# Designing an antibody Fv against a bacterial regulator

The target is a bacterial putative transcriptional regulator with C-terminal CBS domains.

Target sequence, possibly a single domain: MTNSTVQIVNQNIKNYRIANGLTQEKLADLCNISRDYISEIERGKKFPSLKRLFVIAEAMGIEAYKLLM

Starting Fv, numbered sequentially along each chain: VH: EVQLVESGGGLVQPGGSLRLSCAASGFTFKKFFMNWVRQAPGKGLEWVGEISPGSTTPTTHYAESVKGRFTISRDDSKNSLYLQMNSLKTEDTAVYYCARESGDSSYYSDEEEKKDPWGQGTTVTVSS VL: DIVMTQTPLSLSVTPGQPASISCKSSQSVLGLNGYNYLNWVLQKPGQSPQRLIYEASNRDSGVPDRFSGSGSGTDFTLKISRVEAEDVGVYYCMQNLLTTTFGQGTKLEIK

Predicted starting complex, target first:
């Protein structure tokens, strides 16, 4: 996986979260993960597994492929 | 100590139904993907399905061989995983295991949470 | 579906000799985060399965260092440097990138 793909995914998570009116805390609650993990993903410090991406996308009501675009 | 204990197995006729349970203890159950895996007599391991963590609508995925007949659910308040099996066939005869899936090791810093323990299994026999 | 193919399906090994098991996946099991979602699971006679190796090469705690995993993408290998009597059982490779699939299993026996 390239560095630019990681940046795209992490930025899309942030953008769709904000567009859905979700705080990091609320998204984390919907996914049963820590708010710190969401923050680390959005800051590019951590990278979710494919399974985690599907959980995050489901919580935001979008199809997972949109996070890769 | 992390424990997973399956129950609810038994003898059932083809076309019947059975509900399996998996009682979890010793860890924060709601954080984990959970799996059902089965093993027919003398055969290898076969994945049945999984259920994601999630507080509202956990997602499920199923092997093609059970899709439409089996339903996985979880109750995080009871630390319990369930497998509802409908329209049972003789081919469903197996030992059924529940298994915890830690997934991404970068998410968990605790060495215990990186493990993927299995239960002891419960036997389902589908026979006329 | 990702098909996992193990070779050989059966091994008969003199104690103290090495063993090697190959696992090939029909598609890459390398995740976006750089981890290989490839595991090795042992089922000893009469017991529940137990994981030995995760992320292709990491030993679970308590697994002897004579077990080692290697490979990436689609080709993976489990090696036992010196087989002992307690190593008897069936070894499965298993991928869990999105769904989960098992190889056919490799039965290890002492001759």

Every structure here is predicted, and every binding outcome is inferred from those predictions rather than measured.

## Variant 1

For VL N33D, predicted binding moves downward. Asp packs against target Phe47 as Asn does, but the pose shifts, and VH Ser55 and Tyr108 lose hydrogen bonds to target Leu30 and Arg52, respectively.

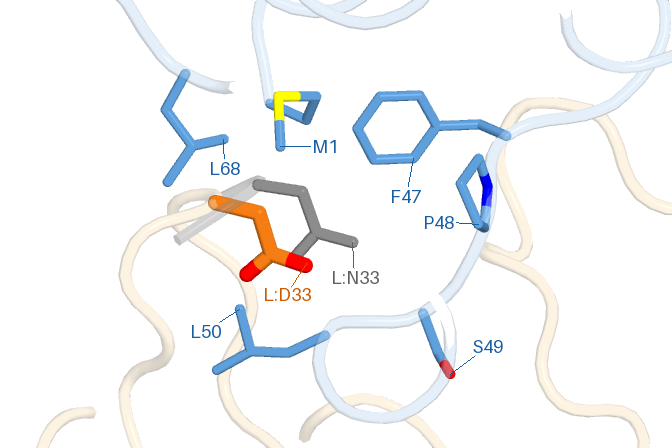
VL N33D near target Phe47, with the old binder overlaid on the new pose (old side chain gray, new orange, target residues blue). Throughout, dashed lines are the polar contacts of just the one model drawn; the text follows the consensus of the predictions, so the two can differ.

## Variant 2

When it comes to VH G54E, T57E and T59E, predicted binding gets much worse. No reliable pose emerges. VH Thr57 and Thr59 originally lie beside target Glu58, so charge repulsion is a plausible cause.

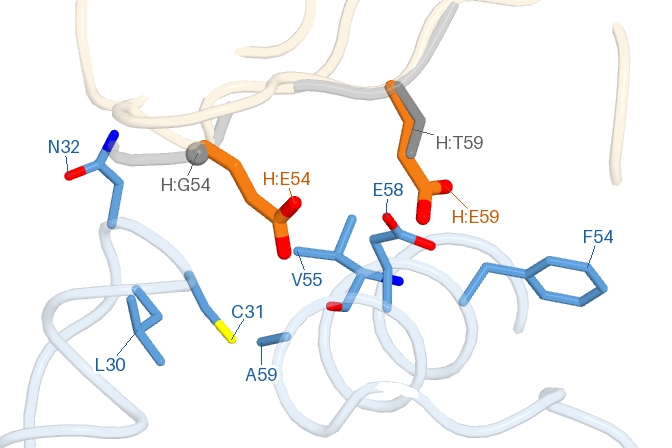
VH T59E and G54E overlaid on the earlier pose, near target Asn32 and Glu58.

## Variant 3

As a result of VL N33I, predicted affinity falls. Ile keeps the packing against target Phe47, so the contacts do not explain the decline.

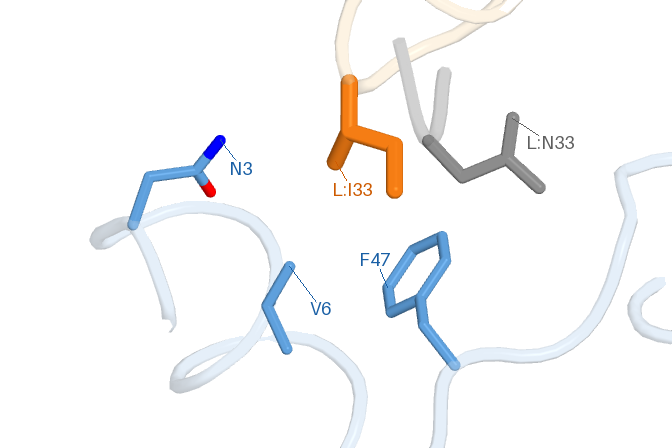
VL N33I near target Val6 and Phe47, with the old binder overlaid on the new pose.

## Variant 4

With VH F33E, G54V and S55W, predicted binding heads sharply downward. The complex cannot be modelled confidently. Glu removes a ring that rests on target Lys51 and Val55, while the bulkier loop may disrupt backbone hydrogen bonds to target Leu30 and Asn32.

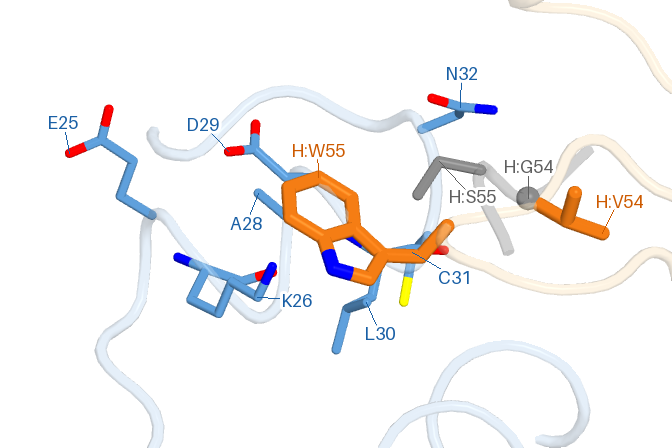
VH S55W and G54V overlaid on the earlier pose, near target Leu30 and Asn32.

## Variant 5

As for VH G54D and S55W with VL L32F, modelled binding gets worse. VL Phe32 packs against target Met1, Val9, Leu50 and Leu53, whereas Leu hardly reaches the target. VH Trp55 also adds contacts, but the backbone hydrogen bond from VH position 54 to target Asn32 disappears. Changing that loop may outweigh the added packing.

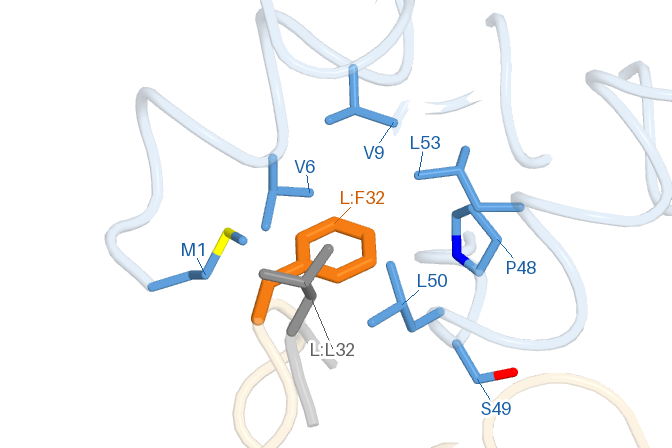
VL L32F among target Met1, Val9, Leu50 and Leu53.

## Variant 6

Following VH S55T with VL N33D and N96D, predicted affinity drops. All three new residues only graze the target. VH position 55 loses its backbone bond to target Leu30, and VH Glu101 switches its salt bridge from target Lys51 to Arg52, possibly a poor exchange.

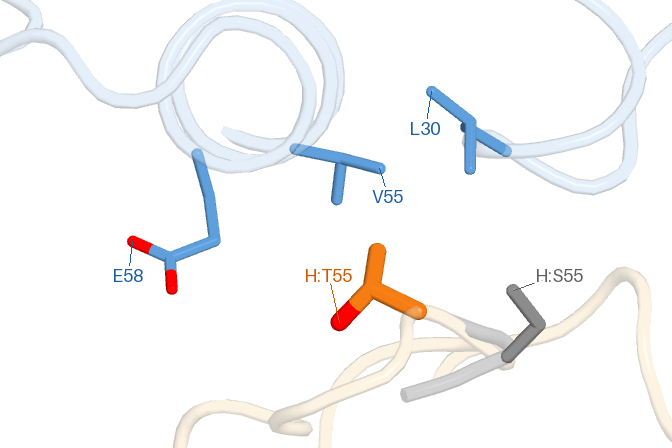
VH S55T near target Leu30, with the old binder overlaid on the new pose.

## Variant 7

For VH G103P, predicted binding moves upward. Gly makes no steady contact, whereas Pro packs against target Lys51 and may stiffen CDR-H3 in a useful shape. Next door, VH Asp104 trades a hydrogen bond with target Tyr37 for one with Ser49. This variant replaces the starting Fv as the working design.

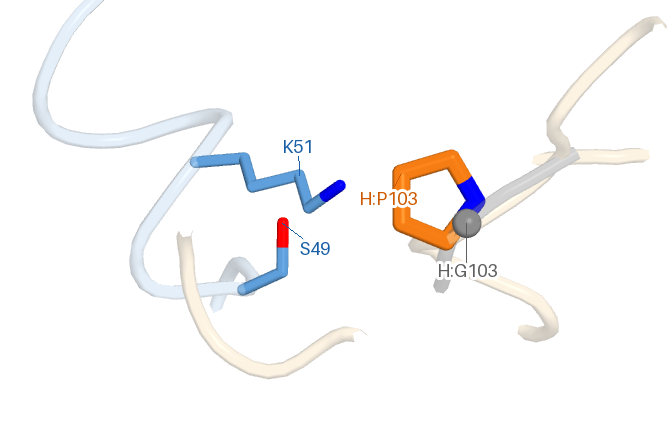
VH G103P beside target Ser49 and Lys51.

## Variant 8

When it comes to VH E50D, E101R and D104N, predicted binding gets far worse. There is no dependable pose. All three original acids form salt bridges, the glutamates with target Lys51 and the aspartate with target Arg52. Shortening one, reversing another's charge and neutralizing the third probably dismantles this network.

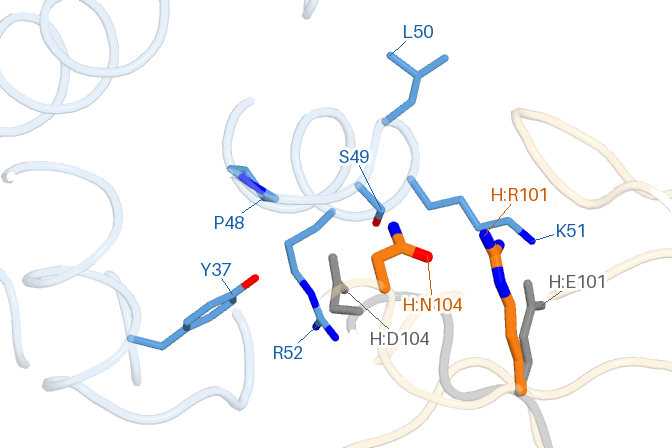
VH D104N and E101R overlaid on the earlier pose, near target Lys51 and Arg52.

## Variant 9

As a result of VH F33Y, G54S and E101S, much predicted affinity is lost. VH Tyr33 and Ser54 add hydrogen bonds, but VH Ser101 gives up both packing and a salt bridge with target Lys51. That loss is a likely cause, though it is not isolated here.

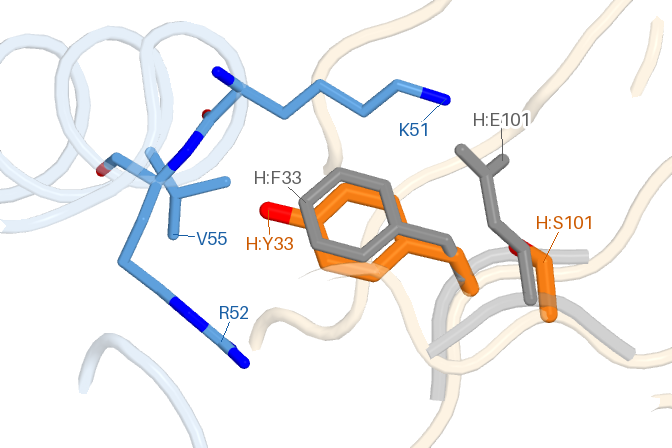
VH F33Y and E101S near target Lys51, Arg52 and Val55.

## Variant 10

With VH S55T and S106E plus VL N33D, predicted binding goes up. VH Thr55 keeps the backbone pairing with target Leu30 and adds another hydrogen bond there. VH Glu106 retains the backbone bond to target Lys46, while its longer side chain packs against that lysine and bonds to the target Phe47 backbone.

VL Asp33 still rests on target Phe47 and is unfavorable alone in variant 1, so the gain plausibly comes from VH. All three mutations enter the working design.

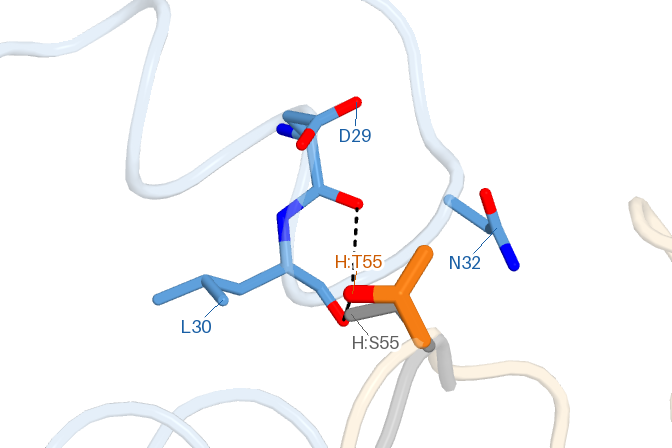
VH S55T beside target Asp29, Leu30 and Asn32.

## Variant 11

Turning to VH S102N with VL L32Y and D33N, modelled binding gets better. Where VL Leu32 leans on target Phe47, Tyr covers the largely nonpolar patch of target Thr5, Val6, Val9, Pro48 and Leu53, and hydrogen-bonds to that proline's backbone.

The restored VL Asn33 bonds to the target backbone at Phe47 and Pro48; its amide can donate hydrogen bonds, which a carboxylate cannot. VH Asn102 only brushes target Arg52, suggesting that the VL pair matters more. The working design takes all three mutations.

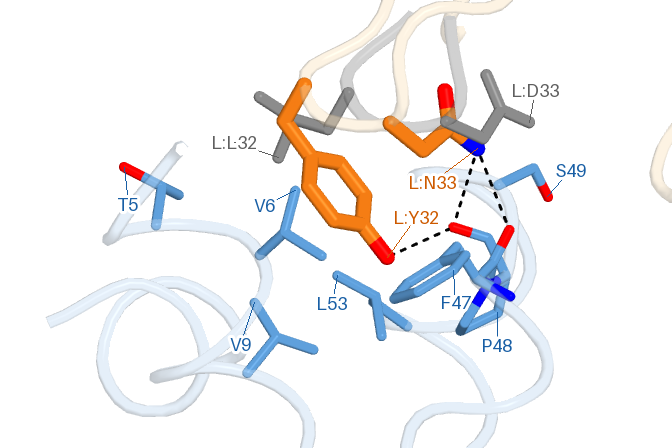
VL L32Y and D33N near target Val6, Val9, Phe47 and Pro48.

## Variant 12

As a result of VH N102W, predicted affinity declines. Trp, like Asn, scarcely meets target Arg52, while VH Phe33, Asp104 and Tyr107 each lose some packing. The large ring seems to disturb these residues without offering much itself.

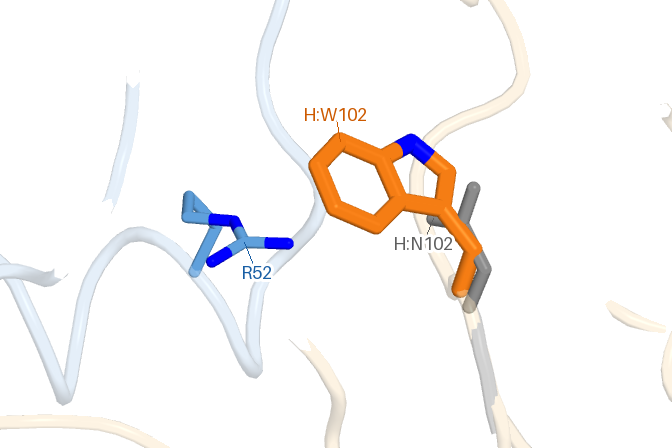
VH N102W beside target Arg52.

## Variant 13

For VH T55S and E106G with VL Y32F, predicted binding moves steeply downward. VL Phe32 packs broadly but lacks the hydroxyl to bond with target Pro48. VH Ser55 keeps only the backbone pairing with target Leu30, and VH Gly106 lets go of target Lys46 and Phe47, although VH Tyr107 takes up those contacts. Any of these changes could contribute.

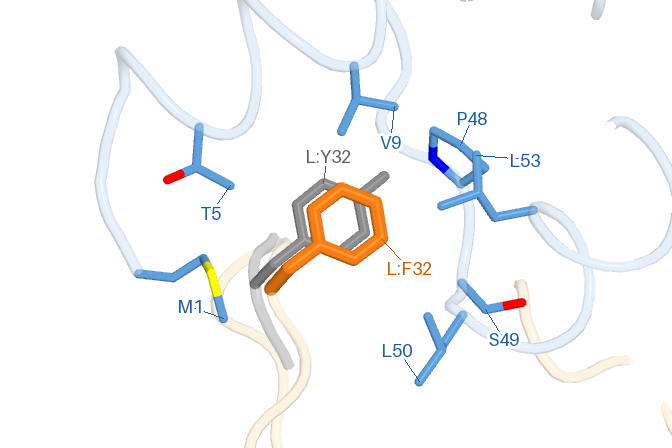
VL Y32F near target Val9, Pro48 and Leu53.

## Variant 14

When it comes to VH G54W, T57N and D104S, expected binding gets much worse. No trustworthy pose results. Ser cannot reproduce the salt bridge from VH Asp104 to target Arg52, and Trp may crowd CDR-H2 near target Asn32.

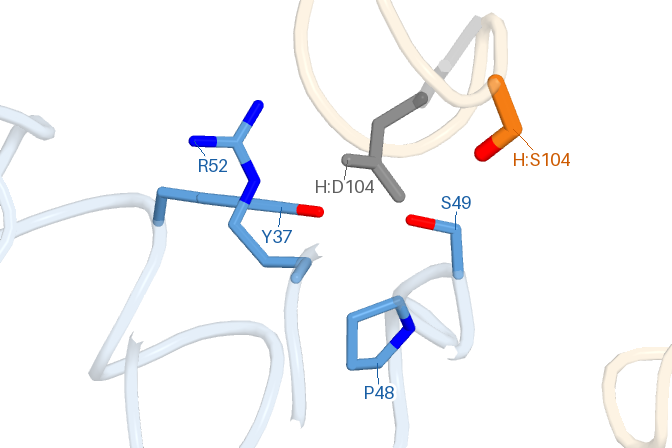
VH D104S overlaid on the earlier pose, near target Ser49 and Arg52.

## Variant 15

Following VH F33Y and Y107V with VL Y35M, predicted affinity falls greatly. VH Tyr33 bonds to the target Lys51 backbone but loses packing with target Arg52 and Val55. VH Val107 touches target Tyr37 and Arg52 but abandons Ile33 and Ser34, and VL Met35 loses a faint contact with target Phe47. The original aromatics probably fit better.

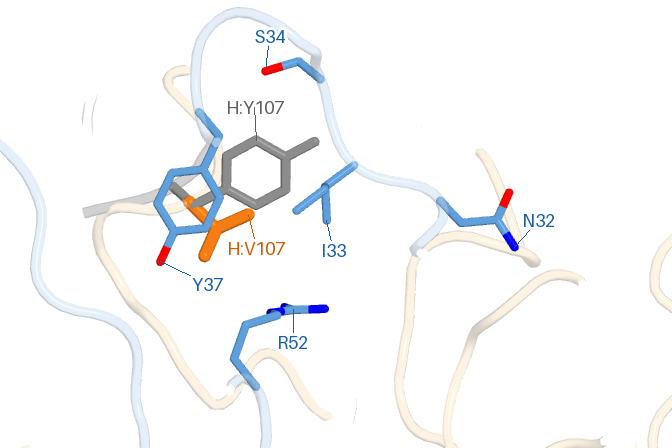
VH Y107V near target Ile33, Ser34, Tyr37 and Arg52.

## What this target wants

The best design is variant 11, predicted to bind far better than the start and modelled with a confident interface. It carries VH S55T, S102N, G103P and S106E, plus VL L32Y.

Final sequence: VH: EVQLVESGGGLVQPGGSLRLSCAASGFTFKKFFMNWVRQAPGKGLEWVGEISPGTTTPTTHYAESVKGRFTISRDDSKNSLYLQMNSLKTEDTAVYYCARENPDSEYYSDEEEKKDPWGQGTTVTVSS VL: DIVMTQTPLSLSVTPGQPASISCKSSQSVLGYNGYNYLNWVLQKPGQSPQRLIYEASNRDSGVPDRFSGSGSGTDFTLKISRVEAEDVGVYYCMQNLLTTTFGQGTKLEIK

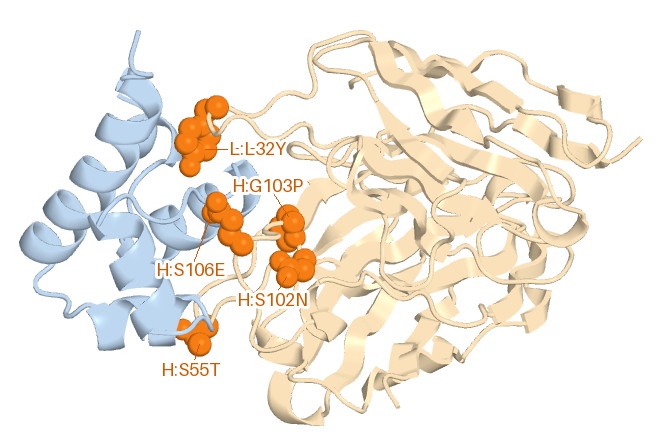
The final complex, with the target pale blue, the binder pale orange and side chains that differ from the start as orange spheres.

The predictions favor an acidic center: VH Glu50 and Glu101 pair with target Lys51, and VH Asp104 with target Arg52. Rings provide the surrounding packing, with VH Phe33 and Pro103 against target Lys51 and VH Tyr107 against target Ile33 and Tyr37. Only the proline's benefit is shown by a single mutation.

Farther out, they favor side chains that both pack and hydrogen-bond to the target backbone: VH Thr55 and Glu106, and VL Tyr32 and Asn33. VL Leu98 adds nonpolar contact with target Leu50 and Phe54.

They argue against Trp at VH 102 and against Asp or Ile at VL 33. On the less direct evidence of combined mutations, they also discourage removing the central acids, placing acids near target Glu58, and replacing VH Phe33, Gly54 or Tyr107.